# Substitutions in an antibody Fv designed against ribosomal protein bL21

The starting design was an antibody Fv modelled across strands and loops of the large ribosomal subunit protein bL21 from the FCB group.

Target: MYAIIKTGGTQFRVEQGMKLLVPHLAGEEGASHVFEDVLLVAKDDKVVVGHPFIEGIQVSAKIIEQSKGAKVVIFKRKRRKGYQRKTGHRQLQTWVQIEKIAKV

Starting design: VH: QVQLTESGPGLVAPSQSLSITCTVSGFSLSENDIHWVRQPPGKGLEWLVVITGRGYKKYNSALKSRLSISKDNSKSQVFLKMNSLQTDDTAMYYCARQQTMDYWGQGTTLTVSS VL: DIELTQSPATLSVTPGDSVSLSCRASQSIEDNVHWYQQKSHESPRLLIKYATLLQSGIPSRFSGSGSGTDFTLSINSVETEDFGMYFCQQSEESPFTFGGGTKLEIK

Predicted starting complex, target first:
């Protein structure tokens, strides 16, 4: 059994027990989080597809760790001189452990 | 800090309507489910209804004709209405967060009596 | 509706004893069972979710087991703060029914 969820603008394939790195989620380590934006659930060779989300299905998870991900470089081009500017920062990300793909 | 607080009328006459409010803090109603559960004095727990973050609703079918649920995400409030009250609707009424009910309010007592 | 039967109705123990509380479902609910503690004049508190998952902040002396129709909450070495009511709840299908409860009391 697996689901496709959407969080932080990105889709993820998830299964029970999986550890997953997602865009930042608010919460402390050990806190529960629920993903309601479930696009698809597949079980026993049957697939249910949402329009765009499946009503009555959620994916529950536990926050394991808050972290900083890979460095992201932002280009900014100033039109008056063709000037290029680089700024670097790390995006906040969250490790979660998938607990259940469940009916609500 | 995650917190839920119920407020309601306390005492209501038979055949009238109940309106109770769950006010939440420390989390967003747009991303979290709220369930209503009641407990008659000295008895067990009965699940009533859920409203999800996106507004999907599911009612206990035995009570569906008398129940309605709504919310205001910007006010962090969930509203439960129950019509045609009877004395056996006397109970403590709780709101709880999520399917696993990881946080509960303190409850509000409803007494239905002449 | 899925009926949950909890046994025993009352369990009298001395602090330090290890105990098991039973919850049986009228049909398979897989692992969609949750356990709550309710002390006198308090709201329920989540202990175990999805049959076996310990909630954050709950002492490790609590554990859950089972799948399908038979579920067990175990308390290893009961402490004085553990006395109270224990309820199971199923989330397989609405209405999301509760068991009748087991009272854990001091002997």
């Amino acid at each position: 059994m697996y689901a496709i969820i959407k969080t932080g603008g990105t889709q993820f394939r998830v299964e029970q027990g999986m550890k997953l790195l997602v865009p930042h989620l608010a919460g402390e380590e050990g806190a529960s989080h629920v993903f309601e934006d479930v696009l698809l659930v597949a079980k026993d060779d049957k697939v249910v597809v949402g329009h765009p989300f499946i009503e009555g299905i959620q994916v529950s998870a536990k926050i394991i760790e808050q972290s900083k991900g890979a460095k992201v470089v932002i280009f900014k081009r100033k039109r008056r001189k063709g000037y290029q500017r680089k700024t670097g920062h790390r995006q906040l990300q969250t490790w979660v452990q998938i607990e259940k793909i469940a009916k609500v | 800090q995650v917190q839920l607080t119920e407020s309601g009328p306390g005492l209501v006459a038979p055949s009238q309507s109940l309106s109770i409010t769950c006010t939440v803090s420390g989390f967003s109603l747009s991303e979290n489910d709220i369930h209503w559960v009641r407990q008659p004095p000295g008895k067990g727990l009965e699940w009533l209804v859920v409203i999800t973050g996106r507004g999907y609703k599911k009612y206990n079918s035995a009570l569906k004709s008398r129940l309605s649920i709504s919310k205001d995400n910007s006010k962090s409030q969930v509203f439960l209405k129950m019509n045609s009250l009877q004395t056996d609707d006397t109970a403590m009424y709780y709101c709880a967060r999520q399917q696993t009910m990881d946080y509960w309010g303190q409850g509000t007592t409803l007494t239905v009596s002449s | 509706d899925i009926e949950l039967t909890q046994s025993p109705a009352t369990l009298s123990v001395t602090p330090g004893d290890s105990v098991s509380l039973s919850c049986r479902a009228s049909q398979s609910i897989e692992d969609n069972v949750h356990w709550y503690q309710q002390k006198s004049h308090e709201s329920p508190r989540l202990l175990i979710k999805y049959a076996t998952l310990l909630q954050s902040g709950i002492p490790s002396r609590f554990s859950g087991s089972g799948s399908g129709t038979d579920f067990t909450l175990s308390i290893n070495s009961v402490e004085t703060e553990d006395f109270g009511m224990y309820f199971c709840q199923q989330s397989e299908e609405s209405p999301f029914t509760f068991g009748g409860g087991t009272k854990l009391e001091i002997k």

Numbering is sequential along each chain, and residues without a heavy-chain or light-chain label belong to the target. Heavy-chain CDR-H2 sat against the target loops bearing E36, D37 and F53, while CDR-H3 met V34 and K103. The light chain lay over the strands, pairing charges with K43, E99, K100 and K103.

All structures and binding effects here came from computation, not experiment. Each mutant was made from, and compared with, the best design so far, called the reference.

Mutant 1. Heavy-chain Q99H lowered the predicted affinity relative to the starting design. In CDR-H3, histidine kept the glutamine's hydrogen bond to the K103 backbone and added contact with V104. However, light-chain E92 lost its salt bridge to K103, which may have outweighed the extra packing.

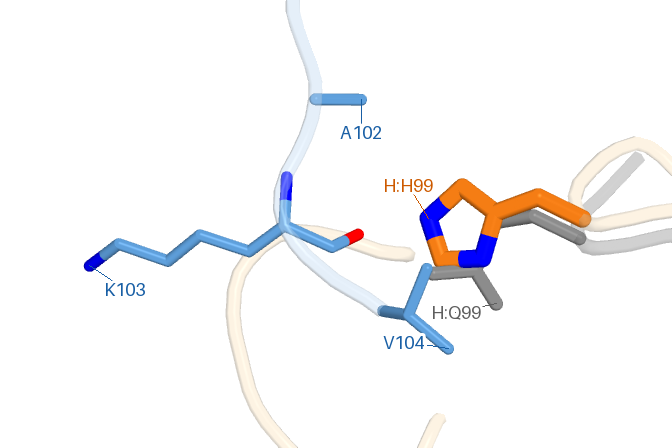
Heavy-chain Q99H is shown beside A102, K103 and V104, with the old side chain gray, the new one orange and target residues blue. Only one of the repeated predictions is pictured each time, with dashes for its possible hydrogen bonds; the text follows the consensus of the predictions, so the two can differ.

Mutant 2. Heavy-chain T52S+R54N was predicted to make a far looser binder. In the reference, these CDR-H2 residues both hydrogen-bonded to E36, and the arginine also lay against F53 and formed a salt bridge with D37. The mutant could not be placed reliably on the target. Removing a positive charge beside an acidic loop was a plausible cause, but the two substitutions were not separated.

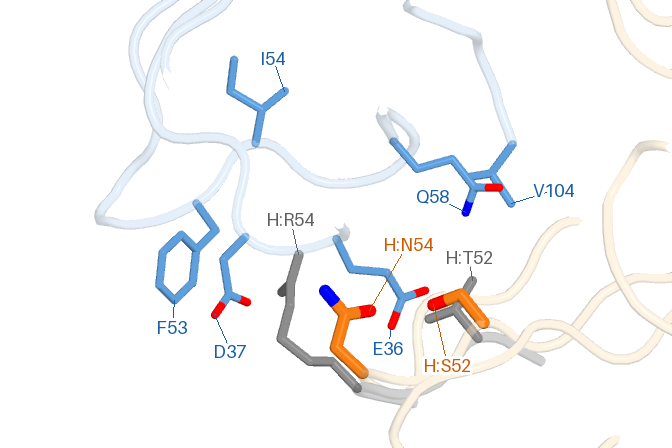
Heavy-chain T52S+R54N is shown with target residues including E36, D37 and F53.

Mutant 3. Heavy-chain K58R gave an improved computed affinity and became the reference. The CDR-H2 lysine had only grazed V104, whereas arginine, with its longer reach, hydrogen-bonded to that residue's backbone. Light-chain E30 also gained a salt bridge to K100, while heavy-chain R54 lost its hydrogen bond to the E36 backbone. Either gain may have helped in this background.

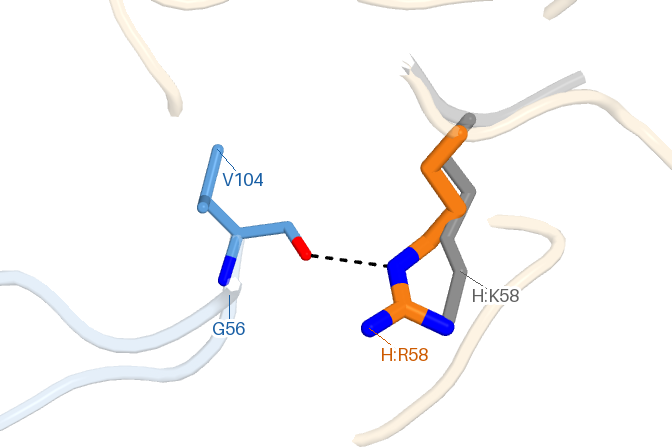
Heavy-chain K58R is shown near G56 and V104.

Mutant 4. With heavy-chain R54L, binding was predicted to weaken greatly. Leucine preserved the main-chain hydrogen bond to E36 and the packing against E36 and F53, but could not form the salt bridge to D37. Heavy-chain V50 also lost contact with V104, and heavy-chain Y56 with G56. Hydrophobic packing alone appeared insufficient beside this acidic loop.

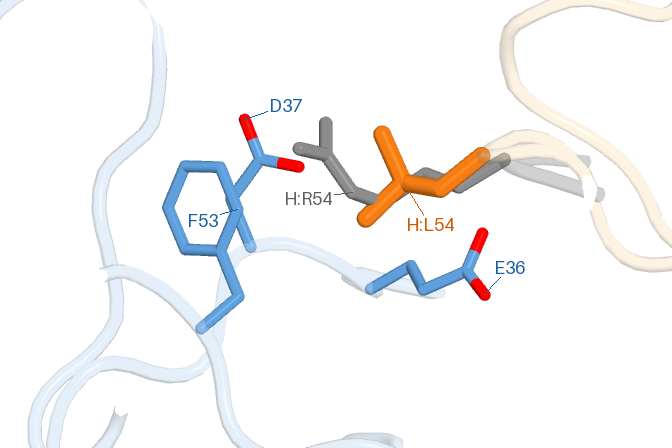
Heavy-chain R54L is shown with E36, D37 and F53.

Mutant 5. Heavy-chain G53A+R54K sharply lowered the predicted affinity. Both original residues had bonded to E36 through their backbones, and the mutant had no dependable bound arrangement. Keeping a positive charge was therefore not enough in this pair. The added methyl group, the loss of arginine's broad guanidinium group, or both could have been responsible.

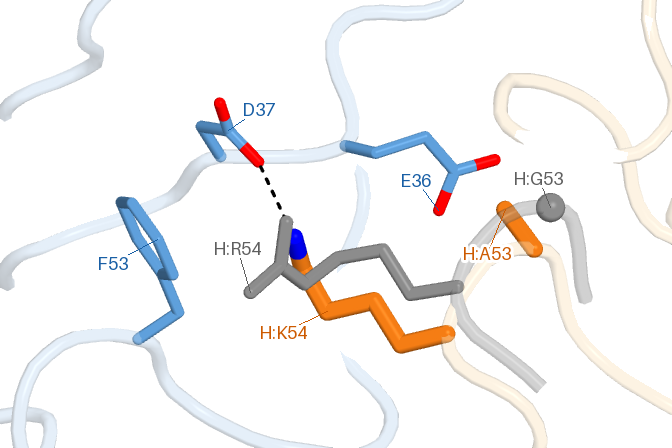
Heavy-chain G53A+R54K is shown beside E36, D37 and F53.

Mutant 6. Light-chain T52S made the modelled binding neither tighter nor looser, and was not carried forward. Neither threonine nor serine at this CDR-L2 position made lasting contact with the target, so losing a methyl group presumably mattered little.

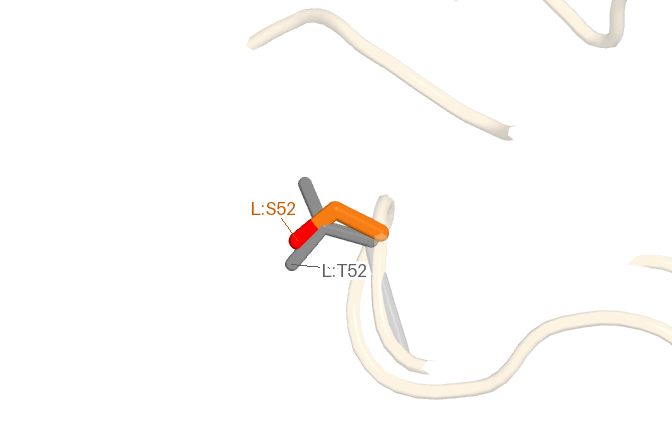
Light-chain T52S is shown, with no target residue near enough to be drawn.

Mutant 7. Heavy-chain R58L gave a severely compromised computed affinity. Leucine's side chain could not replace the arginine's hydrogen bond to the V104 backbone, and the position of the Fv on the target became uncertain. A shorter, uncharged side chain seemed poorly suited to this spot by the end of the target chain.

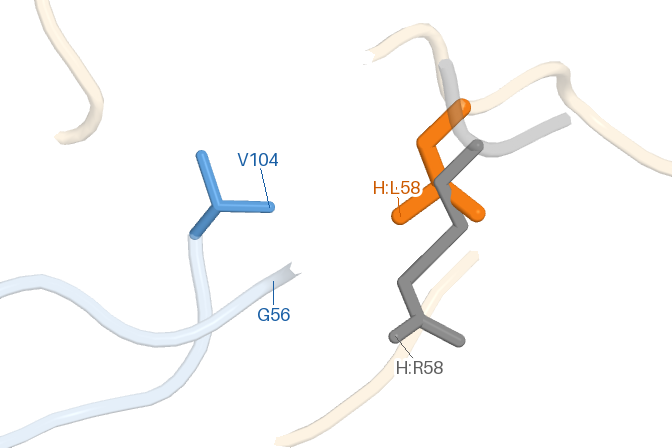
Heavy-chain R58L is shown near G56 and V104.

Mutant 8. With heavy-chain D33N, binding was predicted to improve, and this mutant became the reference. The CDR-H1 aspartate had hydrogen-bonded to Q58 while sitting close to the similarly charged E36. Asparagine, nearly the same shape but neutral, kept that bond. Relief of charge repulsion probably explained the gain, which came even though light-chain E30 lost its salt bridge to K100.

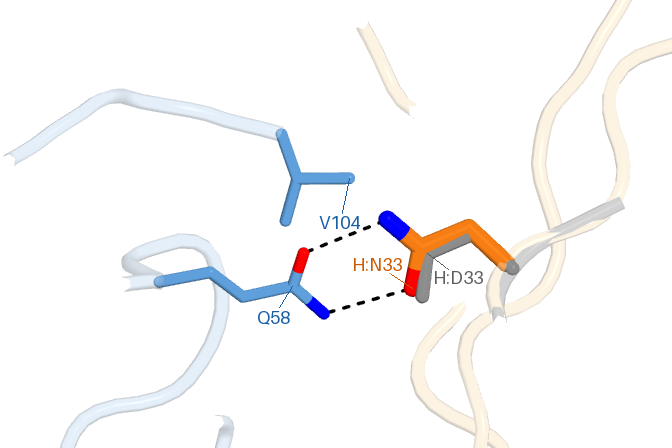
Heavy-chain D33N is shown with Q58 and V104.

Mutant 9. Light-chain N32D+F96R raised the predicted affinity, and both substitutions joined the reference. In CDR-L1, the asparagine had only brushed K100, whereas aspartate formed a salt bridge with it. In CDR-L3, phenylalanine's packing against V104 gave way to faint arginine contacts with K103 and V104. Light-chain E30 regained its bridge to K100, and light-chain D31 added packing there and a hydrogen bond to Q16, while light-chain E92 lost its bridge to K103. The acidic cluster around K100 offered a plausible explanation, although neither substitution was tried alone.

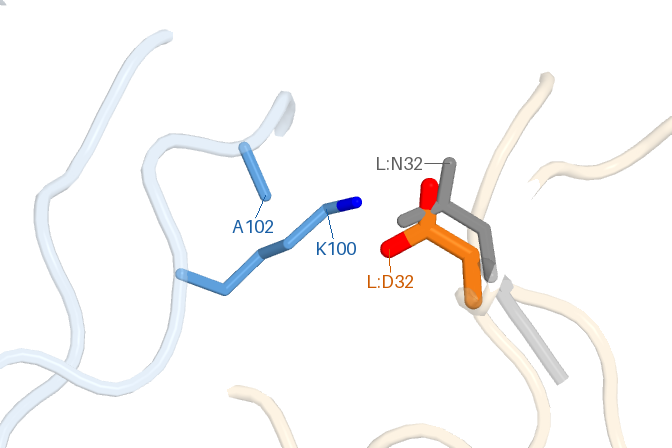
Light-chain N32D is shown beside K100 and A102.

Mutant 10. Heavy-chain R58K was expected to bind about as tightly as the reference, which kept its arginine. The restored lysine had no stable target contact, so the bond to the V104 backbone disappeared, while heavy-chain Q99 gained contact with V34. That bond seemed less important in this background than mutant 3 had suggested. A long, positively charged side chain may have sufficed.

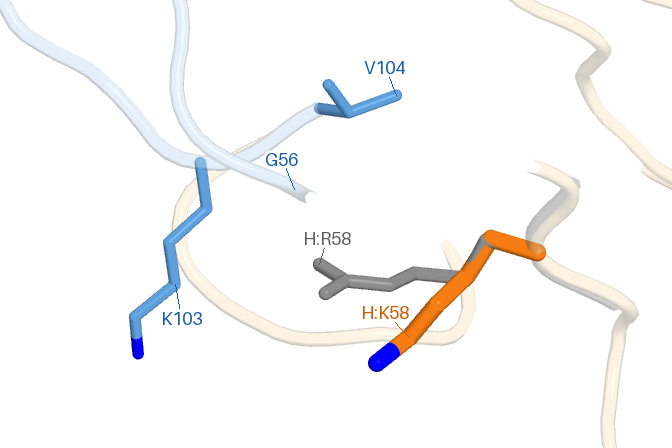
Heavy-chain R58K is shown with G56, K103 and V104.

Mutant 11. Heavy-chain G53L gave a much poorer predicted affinity. Leucine rested against V34 and E36, but the glycine's backbone hydrogen bond to E36 was gone. Heavy-chain Q98 lost contact with V34, light-chain E30 its bridge to K100, and light-chain D31 its bond to Q16. New packing by heavy-chain T52 and heavy-chain Q99 did not compensate, suggesting that the added bulk had shifted the fit.

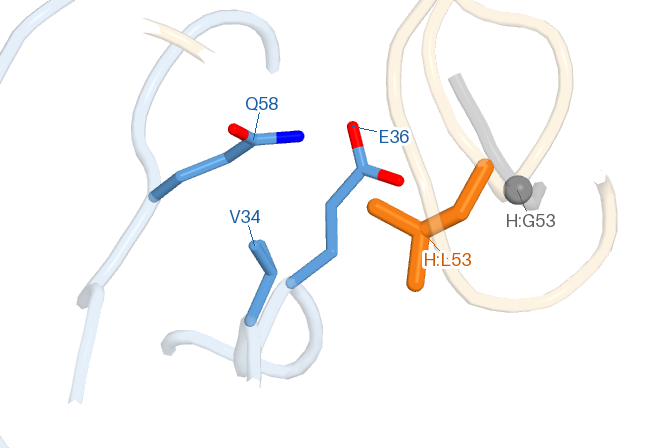
Heavy-chain G53L is shown with V34, E36 and Q58.

Mutant 12. When heavy-chain G53H was introduced, modelled binding weakened greatly. Where glycine had held its backbone against E36, histidine yielded no trustworthy complex. Together with the alanine and leucine mutants, this suggested that CDR-H2 needed glycine's small size or backbone freedom at this position.

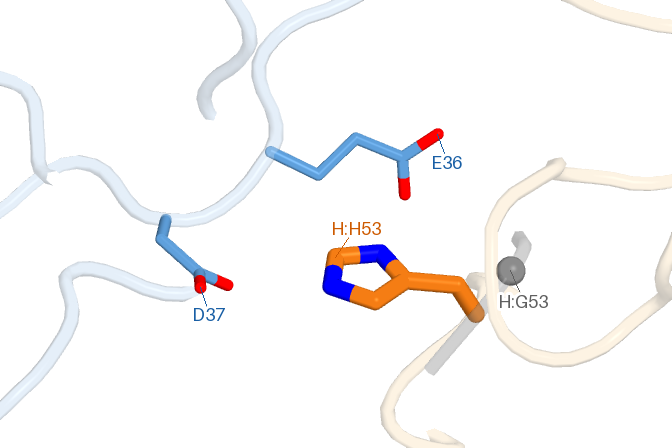
Heavy-chain G53H is shown beside E36 and D37.

Mutant 13. Light-chain S56P lowered the computed affinity. The CDR-L2 serine had nestled against G30 and hydrogen-bonded to its backbone. Proline, which has no hydrogen-bond donor, made no persistent contact. Heavy-chain R58 and heavy-chain Q99 also lost their bonds to the target backbone, although light-chain R96 gained one at K103. Releasing G30 may have unsettled the wider interface.

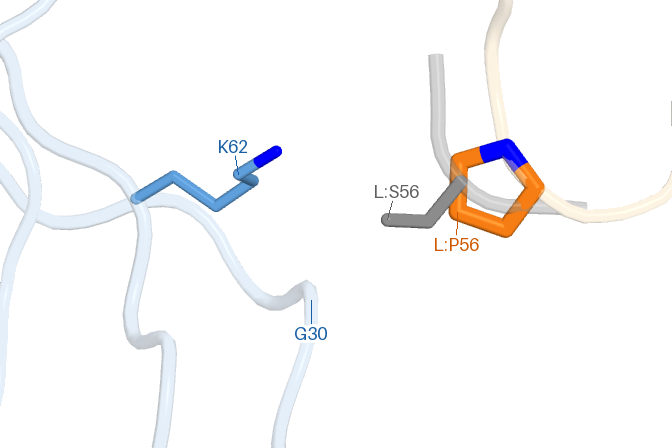
Light-chain S56P is shown near G30 and K62.

Mutant 14. Heavy-chain T52G was predicted to make a much looser binder. Threonine had both hydrogen-bonded to E36 and leaned against V104, roles suited to its hydroxyl and methyl groups. Glycine offered neither group, which probably explained why no convincing bound structure emerged.

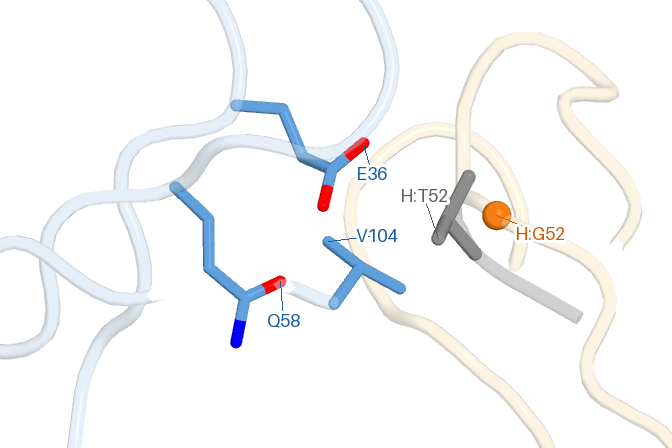
Heavy-chain T52G is shown with E36, Q58 and V104.

Mutant 15. Heavy-chain R58G left the predicted affinity heavily compromised. The arginine's bond to the V104 backbone vanished, and a new hydrogen bond from heavy-chain D102 to S32 did not make up for the change. Lysine had lost the same V104 bond at little cost, so contacts alone did not explain this result. Charge or length, both reduced in glycine and leucine, may have mattered more.

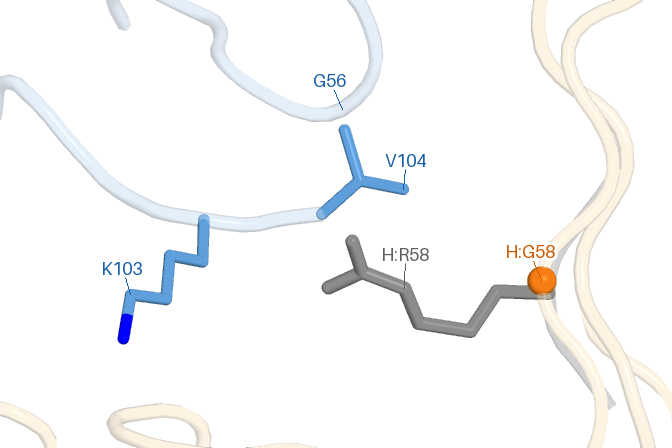
Heavy-chain R58G is shown near G56, K103 and V104.

Mutant 16. With heavy-chain T52R, binding was expected to weaken sharply. Arginine stayed in contact with V104 but hydrogen-bonded to the E55 backbone instead of to E36. Heavy-chain V50 lost contact with V104, and the light chain gained some interactions while losing others. Despite the acidic surroundings, the site appeared to favor a compact partner for E36 over a long cation.

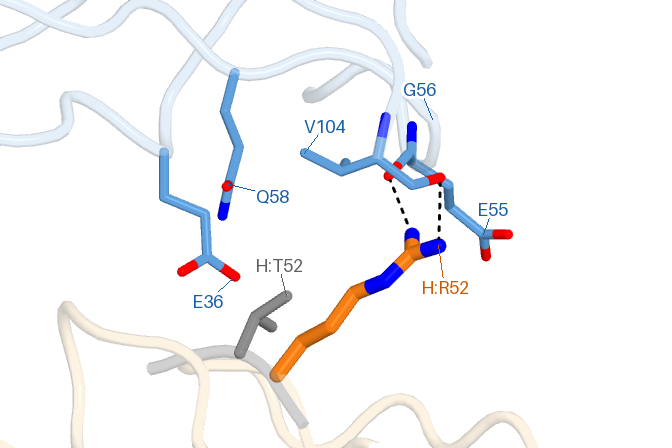
Heavy-chain T52R is shown with target residues including E36, E55 and V104.

Mutant 17. Light-chain Y50K greatly lowered the predicted affinity. The CDR-L2 tyrosine had hydrogen-bonded to S60 and lain across S60, E99 and K100. Lysine bonded to the E99 backbone but gave up that packing and put a positive charge near K100. Light-chain D31 also lost its bond to Q16 and its packing against K100. Lost ring contact and charge repulsion probably both contributed.

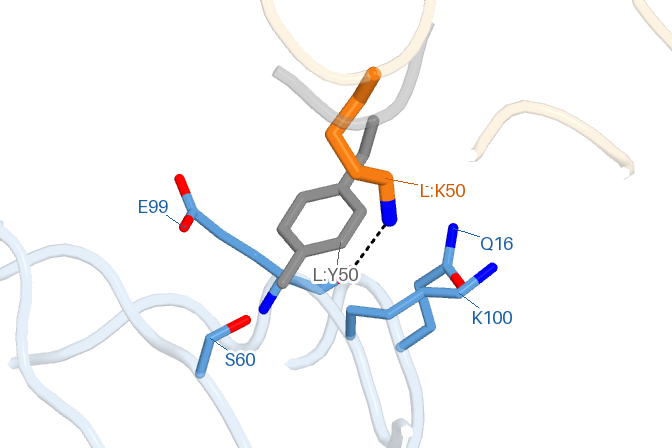
Light-chain Y50K is shown with Q16, S60, E99 and K100.

Mutant 18. Heavy-chain D102Y made the modelled binding looser. The CDR-H3 aspartate had only skimmed S32, and tyrosine found no consistent partner. Heavy-chain R58 lost its bond to V104, while packing disappeared between light-chain D31 and K100 and between light-chain Y50 and S60. The local contacts explained little, so the effect may have been indirect.

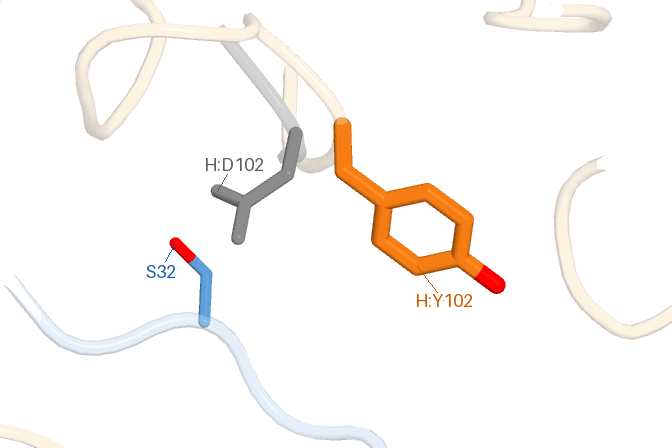
Heavy-chain D102Y is shown near S32.

The best design overall was mutant 9, carrying heavy-chain D33N+K58R and light-chain N32D+F96R. It was predicted to bind far better than the starting design, with a confidently modelled interface.

Final design: VH: QVQLTESGPGLVAPSQSLSITCTVSGFSLSENNIHWVRQPPGKGLEWLVVITGRGYKRYNSALKSRLSISKDNSKSQVFLKMNSLQTDDTAMYYCARQQTMDYWGQGTTLTVSS VL: DIELTQSPATLSVTPGDSVSLSCRASQSIEDDVHWYQQKSHESPRLLIKYATLLQSGIPSRFSGSGSGTDFTLSINSVETEDFGMYFCQQSEESPRTFGGGTKLEIK

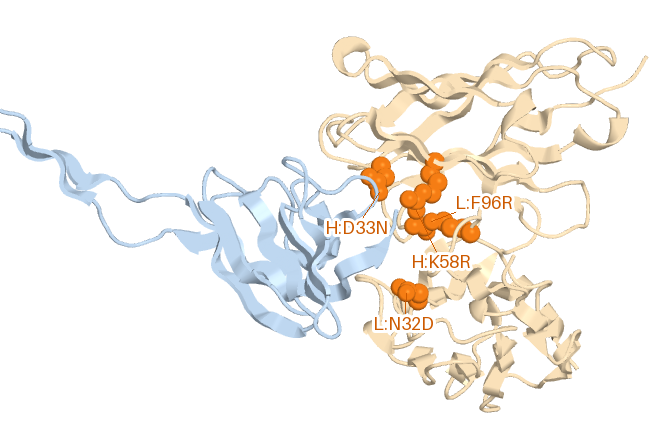
The whole final complex is shown with the target pale blue, the binder pale orange and the side chains that differ from the start as orange spheres.

At the target's acidic E36 and D37 loop, the predictions favored a closely fitted CDR-H2: heavy-chain T52 as a compact hydrogen-bond donor, heavy-chain G53 for a close backbone approach, and heavy-chain R54 for both packing and a salt bridge. Nearby, neutral heavy-chain N33 was preferred to an acid. Heavy-chain position 58, by V104, called for a long, positive side chain, with arginine matching or exceeding lysine depending on the background.

Around K100, the predictions favored acidic residues at light-chain positions 30 to 32, although the last was introduced only together with light-chain F96R. They also favored the aromatic light-chain Y50 across the strands and the small, polar light-chain S56 at G30. The substitutions to avoid, by these predictions, were those that crowded or stripped the CDR-H2 contact with E36, removed the positive charge at heavy-chain position 54 or 58, or replaced light-chain Y50 with a cation beside K100. Proline facing G30 and the ring side chains tried in CDR-H3 were also disfavored.